# Design review of a nanobody against a bacterial DUF4411 family protein

The target is a bacterial DUF4411 family protein.

Target sequence: MNIYVFDSSAFMHLFDYYYESRFPTLWKKFYQYVESGQVVSVREVRNEIEGHHNKERRINQWVKQNTELFTTPTLEEMLFIQEIFKVEHFQVIISRKNLLSGKPVADPFVIAKAIIIKGTVVTNEANKPHGAKIPNICEQFGIKCMDLEKFMEVEDWRF

Starting nanobody, numbered sequentially along the chain: QVQLVESGGGLVQAGGSLRLSCVVSGSTIEDDIGGWYRQAPGKQRELVAAIDDDGRTKYVDSVKGRFTISKDNAKKTVYLQMNSLKPEDTADYFCNLFITSGGYQNVWGQGTQVTVSS

A model of the two together, with the target as the first chain:
Amino acid sequence: MNIYVFDSSAFMHLFDYYYESRFPTLWKKFYQYVESGQVVSVREVRNEIEGHHNKERRINQWVKQNTELFTTPTLEEMLFIQEIFKVEHFQVIISRKNLLSGKPVADPFVIAKAIIIKGTVVTNEANKPHGAKIPNICEQFGIKCMDLEKFMEVEDWRF
Amino acid sequence: QVQLVESGGGLVQAGGSLRLSCVVSGSTIEDDIGGWYRQAPGKQRELVAAIDDDGRTKYVDSVKGRFTISKDNAKKTVYLQMNSLKPEDTADYFCNLFITSGGYQNVWGQGTQVTVSS
Repeated sequence: MNIYVFDSSAFMHLFDYYYESRFPTLWKKFYQYVESGQVVSVREVRNEIEGHHNKERRINQWVKQNTELFTTPTLEEMLFIQEIFKVEHFQVIISRKNLLSGKPVADPFVIAKAIIIKGTVVTNEANKPHGAKIPNICEQFGIKCMDLEKFMEVEDWRF
Repeated sequence: QVQLVESGGGLVQAGGSLRLSCVVSGSTIEDDIGGWYRQAPGKQRELVAAIDDDGRTKYVDSVKGRFTISKDNAKKTVYLQMNSLKPEDTADYFCNLFITSGGYQNVWGQGTQVTVSS
């Protein structure tokens, strides 16, 4: 059974692009994957999603109703986050983002959960040269990372 | 400026005990992850023990049941109690503080030597 750790961008793409009434088969599969523990996430992703001013969005209501999906970090996850921050390039860029936003960005937490549970990161962030986005960090640490479209292909989702 | 000063190392016979102390200045420690690492000659530095803000701990398998990490937030001190010491525990021991406020930063002490004779 494959386990996938979704970041904010993956959730937002899913909820923004796919109306439940238009894609009933997709949403039935998604809810099954959540219930079975094949789709998981972290508290910091929920915090990013809930930080949007538009609290009436379907995704904002859904994350509030599914708080158990968005777990707090274990000590093992925090120790891996510490390893990410030993890479100077990532430390500088991510720490600046944390300082400017006044709270931790979700990226290191998503990646740490994925490595600890031997899962795959699902994100729609781009892998750009010299970047410190999720795909860049995953590449550095050899962690499986894919976008939402690739996730659906791998899991043979048809709708 | 955050500084870490280790003490308590030395020479001890196998089966003996030592208590390492790491005194932190320039910061509080209650919200941070404290750790002890060690580096034997010719080896990479490895985690020995860690303790977080909730008191959860982790140990490398080779020291489980023999070593105990703790911290005293009021004294700004991280401790490593080392019992039933083995020659394989011979290494330089380094204190680490992972500061989680203000941008996530690793701070290291200068180290204290532990030598365990057979």

Every structure and binding call here comes from prediction, and none was measured.

1. The first variant combined R56->K in CDR2 with N96->K, G103->Q and Y104->L in CDR3. R56 had hydrogen-bonded to the backbone of target P73, N96 to target Q82 and the G103 backbone to target S95, while Y104 lay against target F85 and F109. Set against the running best, still the starting design, this variant was predicted to be a far weaker binder. It could not be placed reliably on the target, and no single substitution could be blamed.

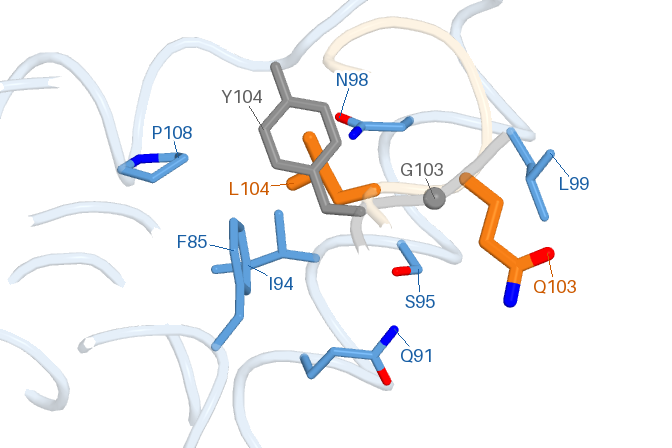
Y104->L and G103->Q near target F85, I94 and S95, with old side chains gray, new ones orange and target residues blue. In every panel, a dashed line is a polar contact in that particular model; the description keeps to bonds found in a majority of the models.

2. R56->Q and K58->S in CDR2 came with N96->Y and F98->Y in CDR3. Besides the R56 and N96 hydrogen bonds, these positions supplied the K58 salt bridge to target E76 and the F98 contacts with target I81, Q82 and F85. Per the model, the set probably impaired recognition severely. No dependable binding geometry emerged. Serine cannot form a salt bridge, and two tyrosines may have crowded target Q82.

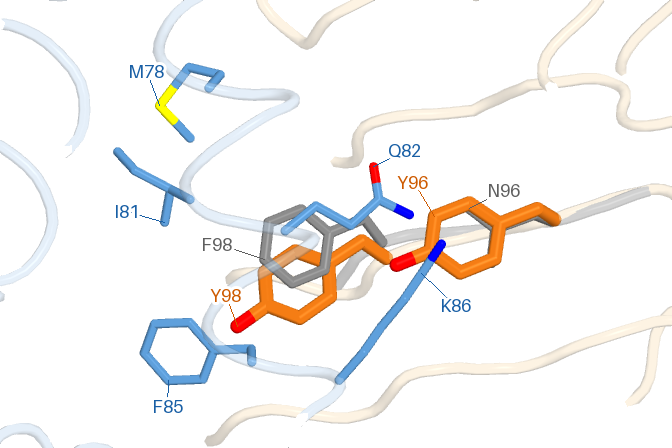
F98->Y and N96->Y, overlaid on the earlier design's pose, near target I81, Q82 and F85.

3. D54->Y changed a CDR2 residue with no consistent target contact, and N106->D changed a CDR3 residue hydrogen-bonded to target Q82. The model said the pair strengthened the interface, and it became the running best. Y54 only grazed target R43, while D106 kept the bond to Q82. A carboxylate may accept that bond better than an amide, but the contacts changed too little to explain the gain.

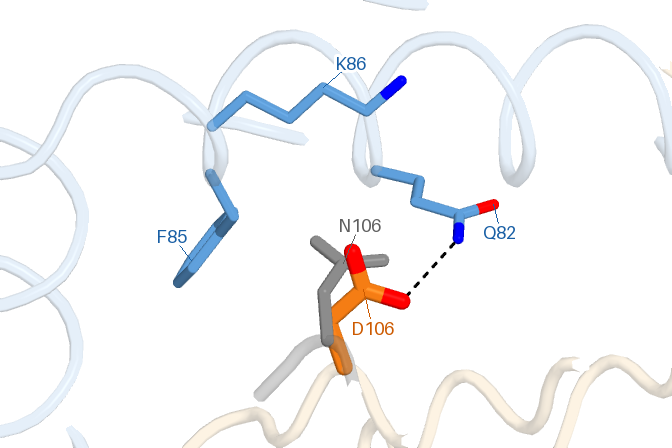
N106->D beside target Q82, F85 and K86.

4. This variant carried Y54->W and R56->I in CDR2, and G102->F and Y104->M in CDR3. Y54 and binder G102 had made only glancing contacts, R56 bonded to target P73, and Y104 touched target F85, I94 and N98. Against the running best, it was a weaker predicted binder. W54 found no lasting partner, I56 leaned on target L75, F102 brushed target G102, and M104 reached target I81, F85, P108 and F109. These nonpolar contacts may not have repaid the hydrogen bonds lost at binder positions 56 and 104.

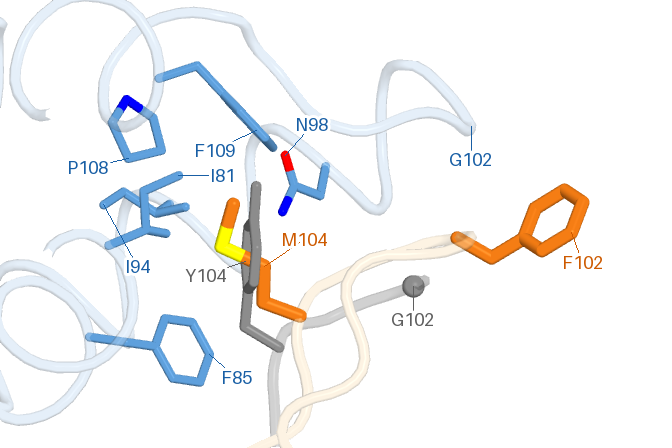
Y104->M and G102->F among target I81, F85, G102, P108 and F109.

5. S101->E and Y104->F both lay in CDR3. S101 had no regular partner, whereas Y104 touched target F85, I94 and N98 and bonded through its backbone to target Q91. Per the model, the pair probably impaired recognition. E101 stayed unengaged, and F104 sat among target I81, F85, I94, P108 and F109 without the Q91 bond. The ring looked well accommodated, so the cost may have come from that lost bond or from the added charge.

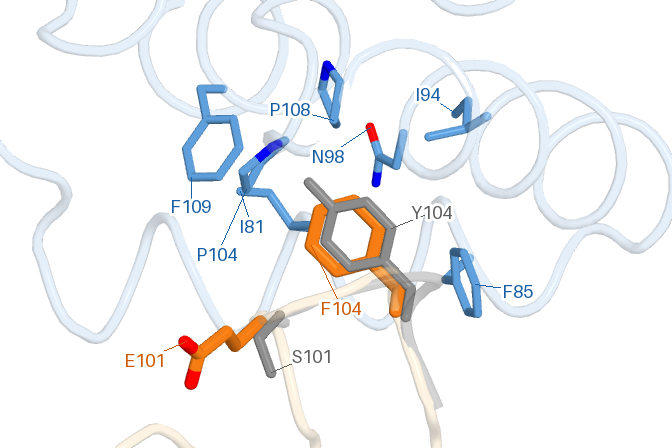
Y104->F and S101->E near target F85, I94, P108 and F109.

6. D52->L in CDR2 joined F98->N, G103->T and Y104->P in CDR3. D52 had skimmed target L75, the G103 backbone bonded to target S95, and the rings of F98 and Y104 both met target F85. The model said these substitutions greatly weakened the interface. It found no convincing placement, plausibly because both rings were gone and proline restricted the loop backbone.

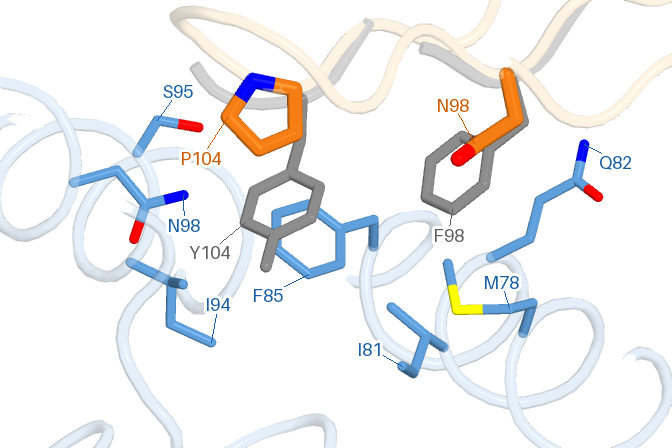
Y104->P and F98->N, overlaid on the earlier design's pose, near target I81, F85 and I94.

7. D52->E in CDR2 was combined with N96->H, T100->V and G103->T in CDR3. The old residues had touched target L75, Q82, M78 and S95, respectively. The variant was predicted to bind far more weakly than the running best. Its position on the target was left uncertain. Histidine may not have reproduced the asparagine's bond to Q82, although that substitution was not isolated.

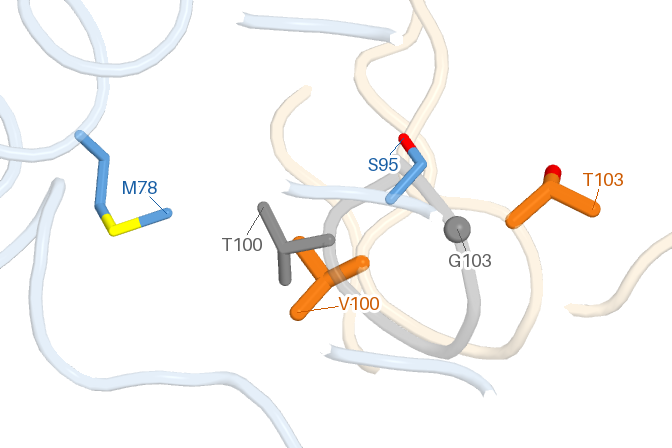
T100->V and G103->T, overlaid on the earlier design's pose, near target M78 and S95.

8. T100->I and Y104->D altered CDR3, where T100 rested on target M78 and Y104 on target F85, I94 and N98. Per the model, the pair probably did heavy damage to recognition. No trustworthy complex resulted. Aspartate was the likelier cause, since it would put a charge, costly to strip of water, against a largely hydrophobic patch.

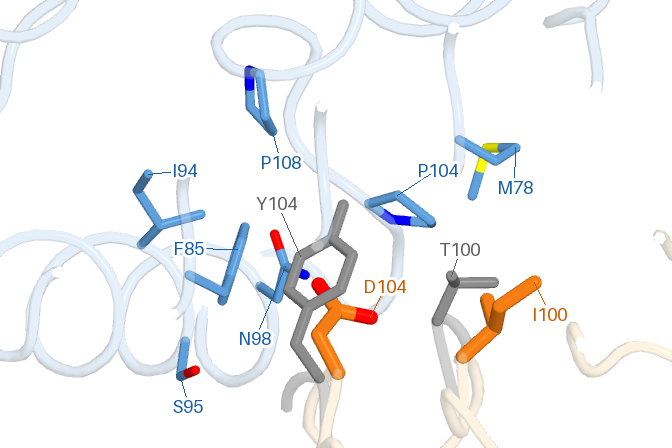
Y104->D and T100->I, overlaid on the earlier design's pose, near target M78, F85 and I94.

9. D31->T and I33->L in CDR1 came with R56->S in CDR2 and Y104->F in CDR3. D31 had been unengaged, I33 touched target L75 and M78, R56 bonded to target P73, and Y104 met target F85, I94 and N98. The model said the set strengthened the interface, and it became the running best. T31 remained free, L33 covered target M78 and L79, and S56 settled against target L75. F104 lost the backbone bond to target Q91 but added P108 and F109, which binder T100 now also reached. Better nonpolar packing may have outweighed the lost hydrogen bonds. Y104->F had also appeared in the unsuccessful fifth variant, so it could not take the credit alone.

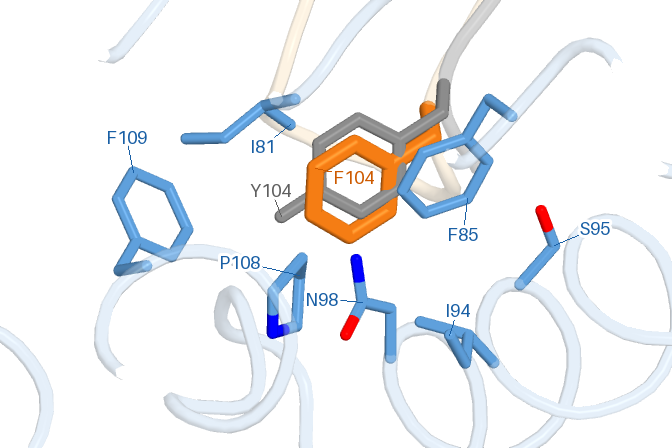
Y104->F among target F85, I94, N98, P108 and F109.

10. G103->R and F104->Y changed the CDR3 residues that had skimmed target S95 and N98 and filled the patch around target F85, respectively. Set against the running best, the variant was an equivalent predicted binder and was not carried forward. R103 just reached target N98. Y104 kept target F85, I94 and F109 and added hydrogen bonds to target N98 and the V105 backbone, while binder T100 lost target M78. The patch apparently accepted either ring.

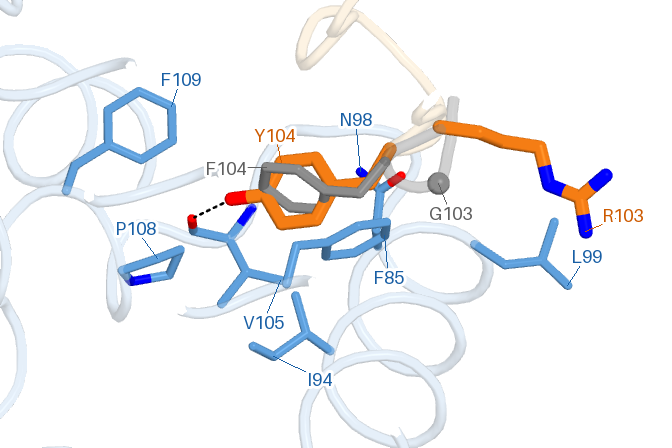
F104->Y and G103->R near target F85, I94, N98 and V105.

11. S56->L replaced the CDR2 serine lying against target L75, and G103->W replaced the CDR3 glycine close to target S95 and N98. Per the model, the pair probably impaired recognition sharply. L56 kept only a faint contact with L75. W103 spread over target V92, S95, R96 and L99, but binder D52, T100 and F104 lost target L75, M78 and I94, respectively. The added bulk may have shifted the binder, trading central contacts for peripheral ones.

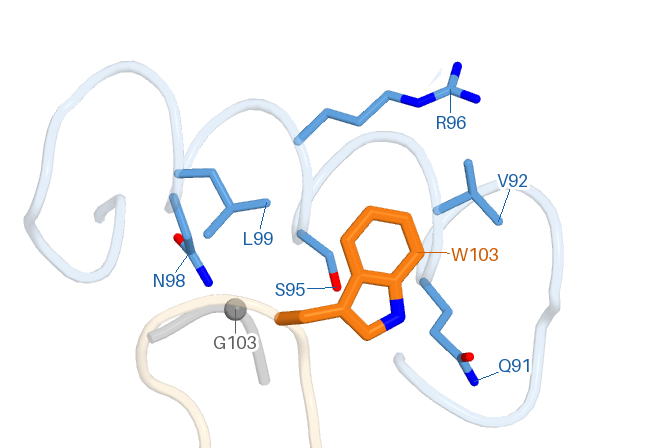
G103->W beside target V92, S95, R96 and L99.

12. L33->I in CDR1 accompanied D52->E and Y54->L in CDR2 and G102->I in CDR3. L33 had touched target M78 and L79, D52 met target L75, and binder G102 was free. In the running best, Y54 now hydrogen-bonded to target R43 and lay against T72. The model said this set weakened the interface substantially. I33 and E52 kept their positions' contacts, but neither L54 nor I102 engaged, and binder F98 lost target F85. Removing the tyrosine probably contributed, as a leucine side chain cannot hydrogen-bond to arginine.

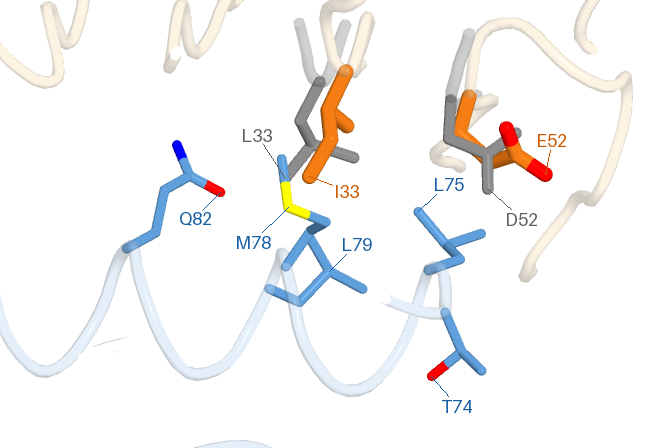
L33->I and D52->E near target L75, M78 and L79.

13. S56->N in CDR2 was joined by N96->L, T100->S and G102->A in CDR3. S56 had touched target L75, N96 bonded to target Q82, T100 met target M78 and F109, and binder G102 had no partner. This variant was modelled as a much weaker binder than the running best. N56 kept L75 and A102 stayed free, but L96 only brushed Q82, and S100 exchanged its contacts for target P104. The loss of the asparagine's amide and the threonine's methyl group were both plausible causes.

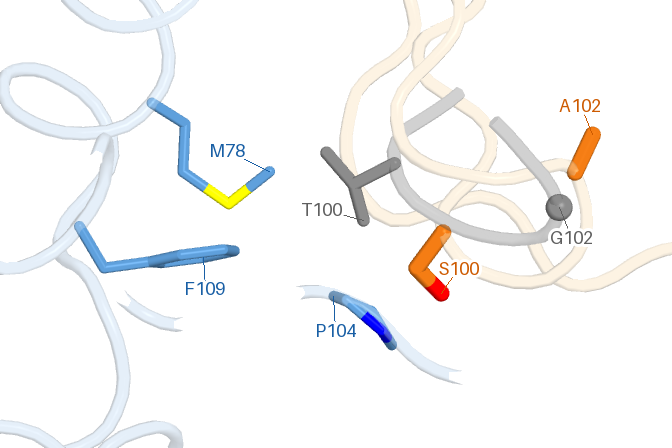
T100->S and G102->A near target M78, P104 and F109.

14. Y54->R and K58->L in CDR2 came with N96->D and F98->P in CDR3. The old residues had bonded to target R43, paired with target E76, bonded to target Q82 and covered target M78, I81, Q82 and F85, respectively. Per the model, the combination probably disrupted recognition badly. No credible docking was obtained. Arginine would face a like charge at R43, leucine could not pair with E76, and proline would probably distort the start of CDR3.

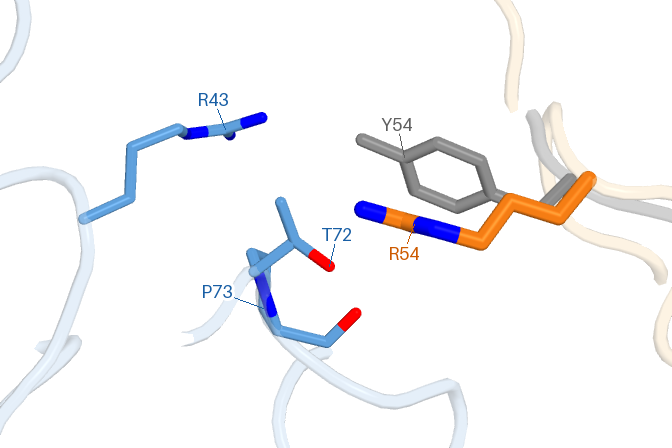
Y54->R, overlaid on the earlier design's pose, near target R43, T72 and P73.

15. F98->S and S101->Y both fell in CDR3. F98 had covered target M78, I81, Q82 and F85, while S101 only skirted target P104. The model said the pair weakened the interface by a wide margin. S98 hydrogen-bonded to Q82 but lost the ring's packing, Y101 found no partner, and binder F104 lost target I94, N98 and P108. This suggested that the F98 ring both covered the helix and helped to seat the rest of the loop.

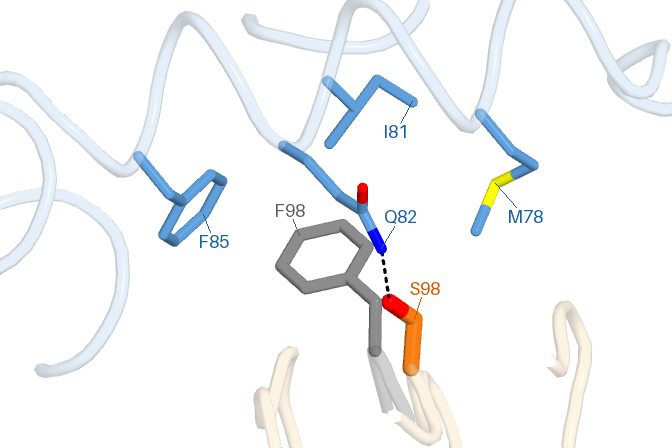
F98->S beside target M78, I81, Q82 and F85.

16. I51->S and T57->A in CDR2 were combined with T100->I and G102->Y in CDR3. I51 and T57 had lightly touched target L75, T100 met target M78 and F109, and binder G102 was unengaged. The variant was expected to bind more weakly than the running best. I100 kept those contacts and added target P104, while Y102 grazed target L99 and G102. S51 and A57 still skimmed target L75, but binder D52 and K58 lost it, perhaps because the smaller side chains supported CDR2 less well.

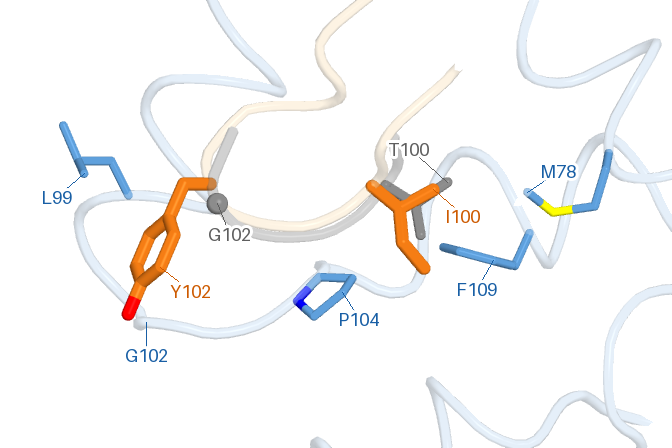
T100->I and G102->Y near target M78, L99, P104 and F109.

17. G103->A and F104->L changed CDR3, where G103 lay close to target S95 and N98, and F104 touched target F85, I94, N98, P108 and F109. Per the model, the pair probably left recognition intact, and the running best was retained. A103 rested against N98. L104 kept F85, I94 and F109 and bonded to N98 through its backbone, while binder D106 gained packing with target Q82 and F85. The patch seemed to need hydrophobic bulk more than an aromatic ring.

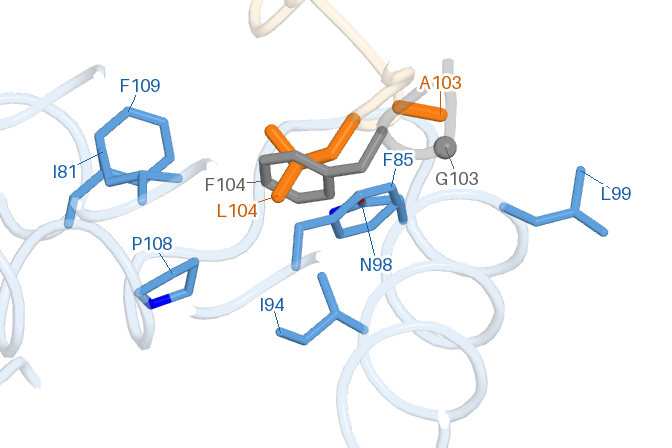
F104->L and G103->A near target F85, I94, N98 and F109.

The best design overall was the ninth variant, which differed from the start by D31->T, I33->L, D54->Y, R56->S, Y104->F and N106->D. It was predicted to bind better than the starting nanobody, with moderate confidence in the modelled interface.

Final sequence: QVQLVESGGGLVQAGGSLRLSCVVSGSTIETDLGGWYRQAPGKQRELVAAIDDYGSTKYVDSVKGRFTISKDNAKKTVYLQMNSLKPEDTADYFCNLFITSGGFQDVWGQGTQVTVSS

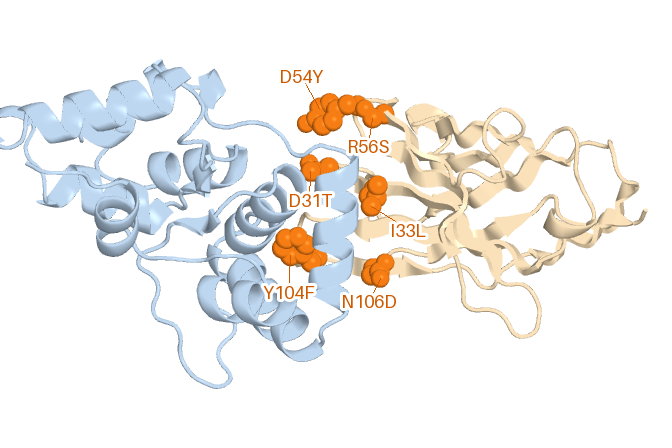
The final complex, with the target pale blue, the binder pale orange and the side chains that differ from the start as orange spheres.

The predictions favored a binder that covered the hydrophobic face of the target helix from L75 to F85 and satisfied its polar residues. Binder F98 covered target M78, I81 and F85, flanked by L33 and T100, with framework L47 against target L79. Binder position 104 suited a sizeable hydrophobic side chain facing target F85, I94 and F109, where phenylalanine, tyrosine and leucine performed similarly. Target Q82 took hydrogen bonds from binder N96, D106 and framework Y37. In CDR2, K58 paired with target E76, Y54 bonded to target R43, and the small D52 and S56 lay against target L75.

The predictions argued against replacing binder N96, F98 or K58, since every variant that did so fared far worse, though always alongside other substitutions. They also disfavored aspartate or proline at binder position 104 and tryptophan at 103, where alanine and arginine were tolerated. No variant that enlarged binder position 101 or 102 improved the design, and extra contacts at the rim did not appear to make up for losses at the center.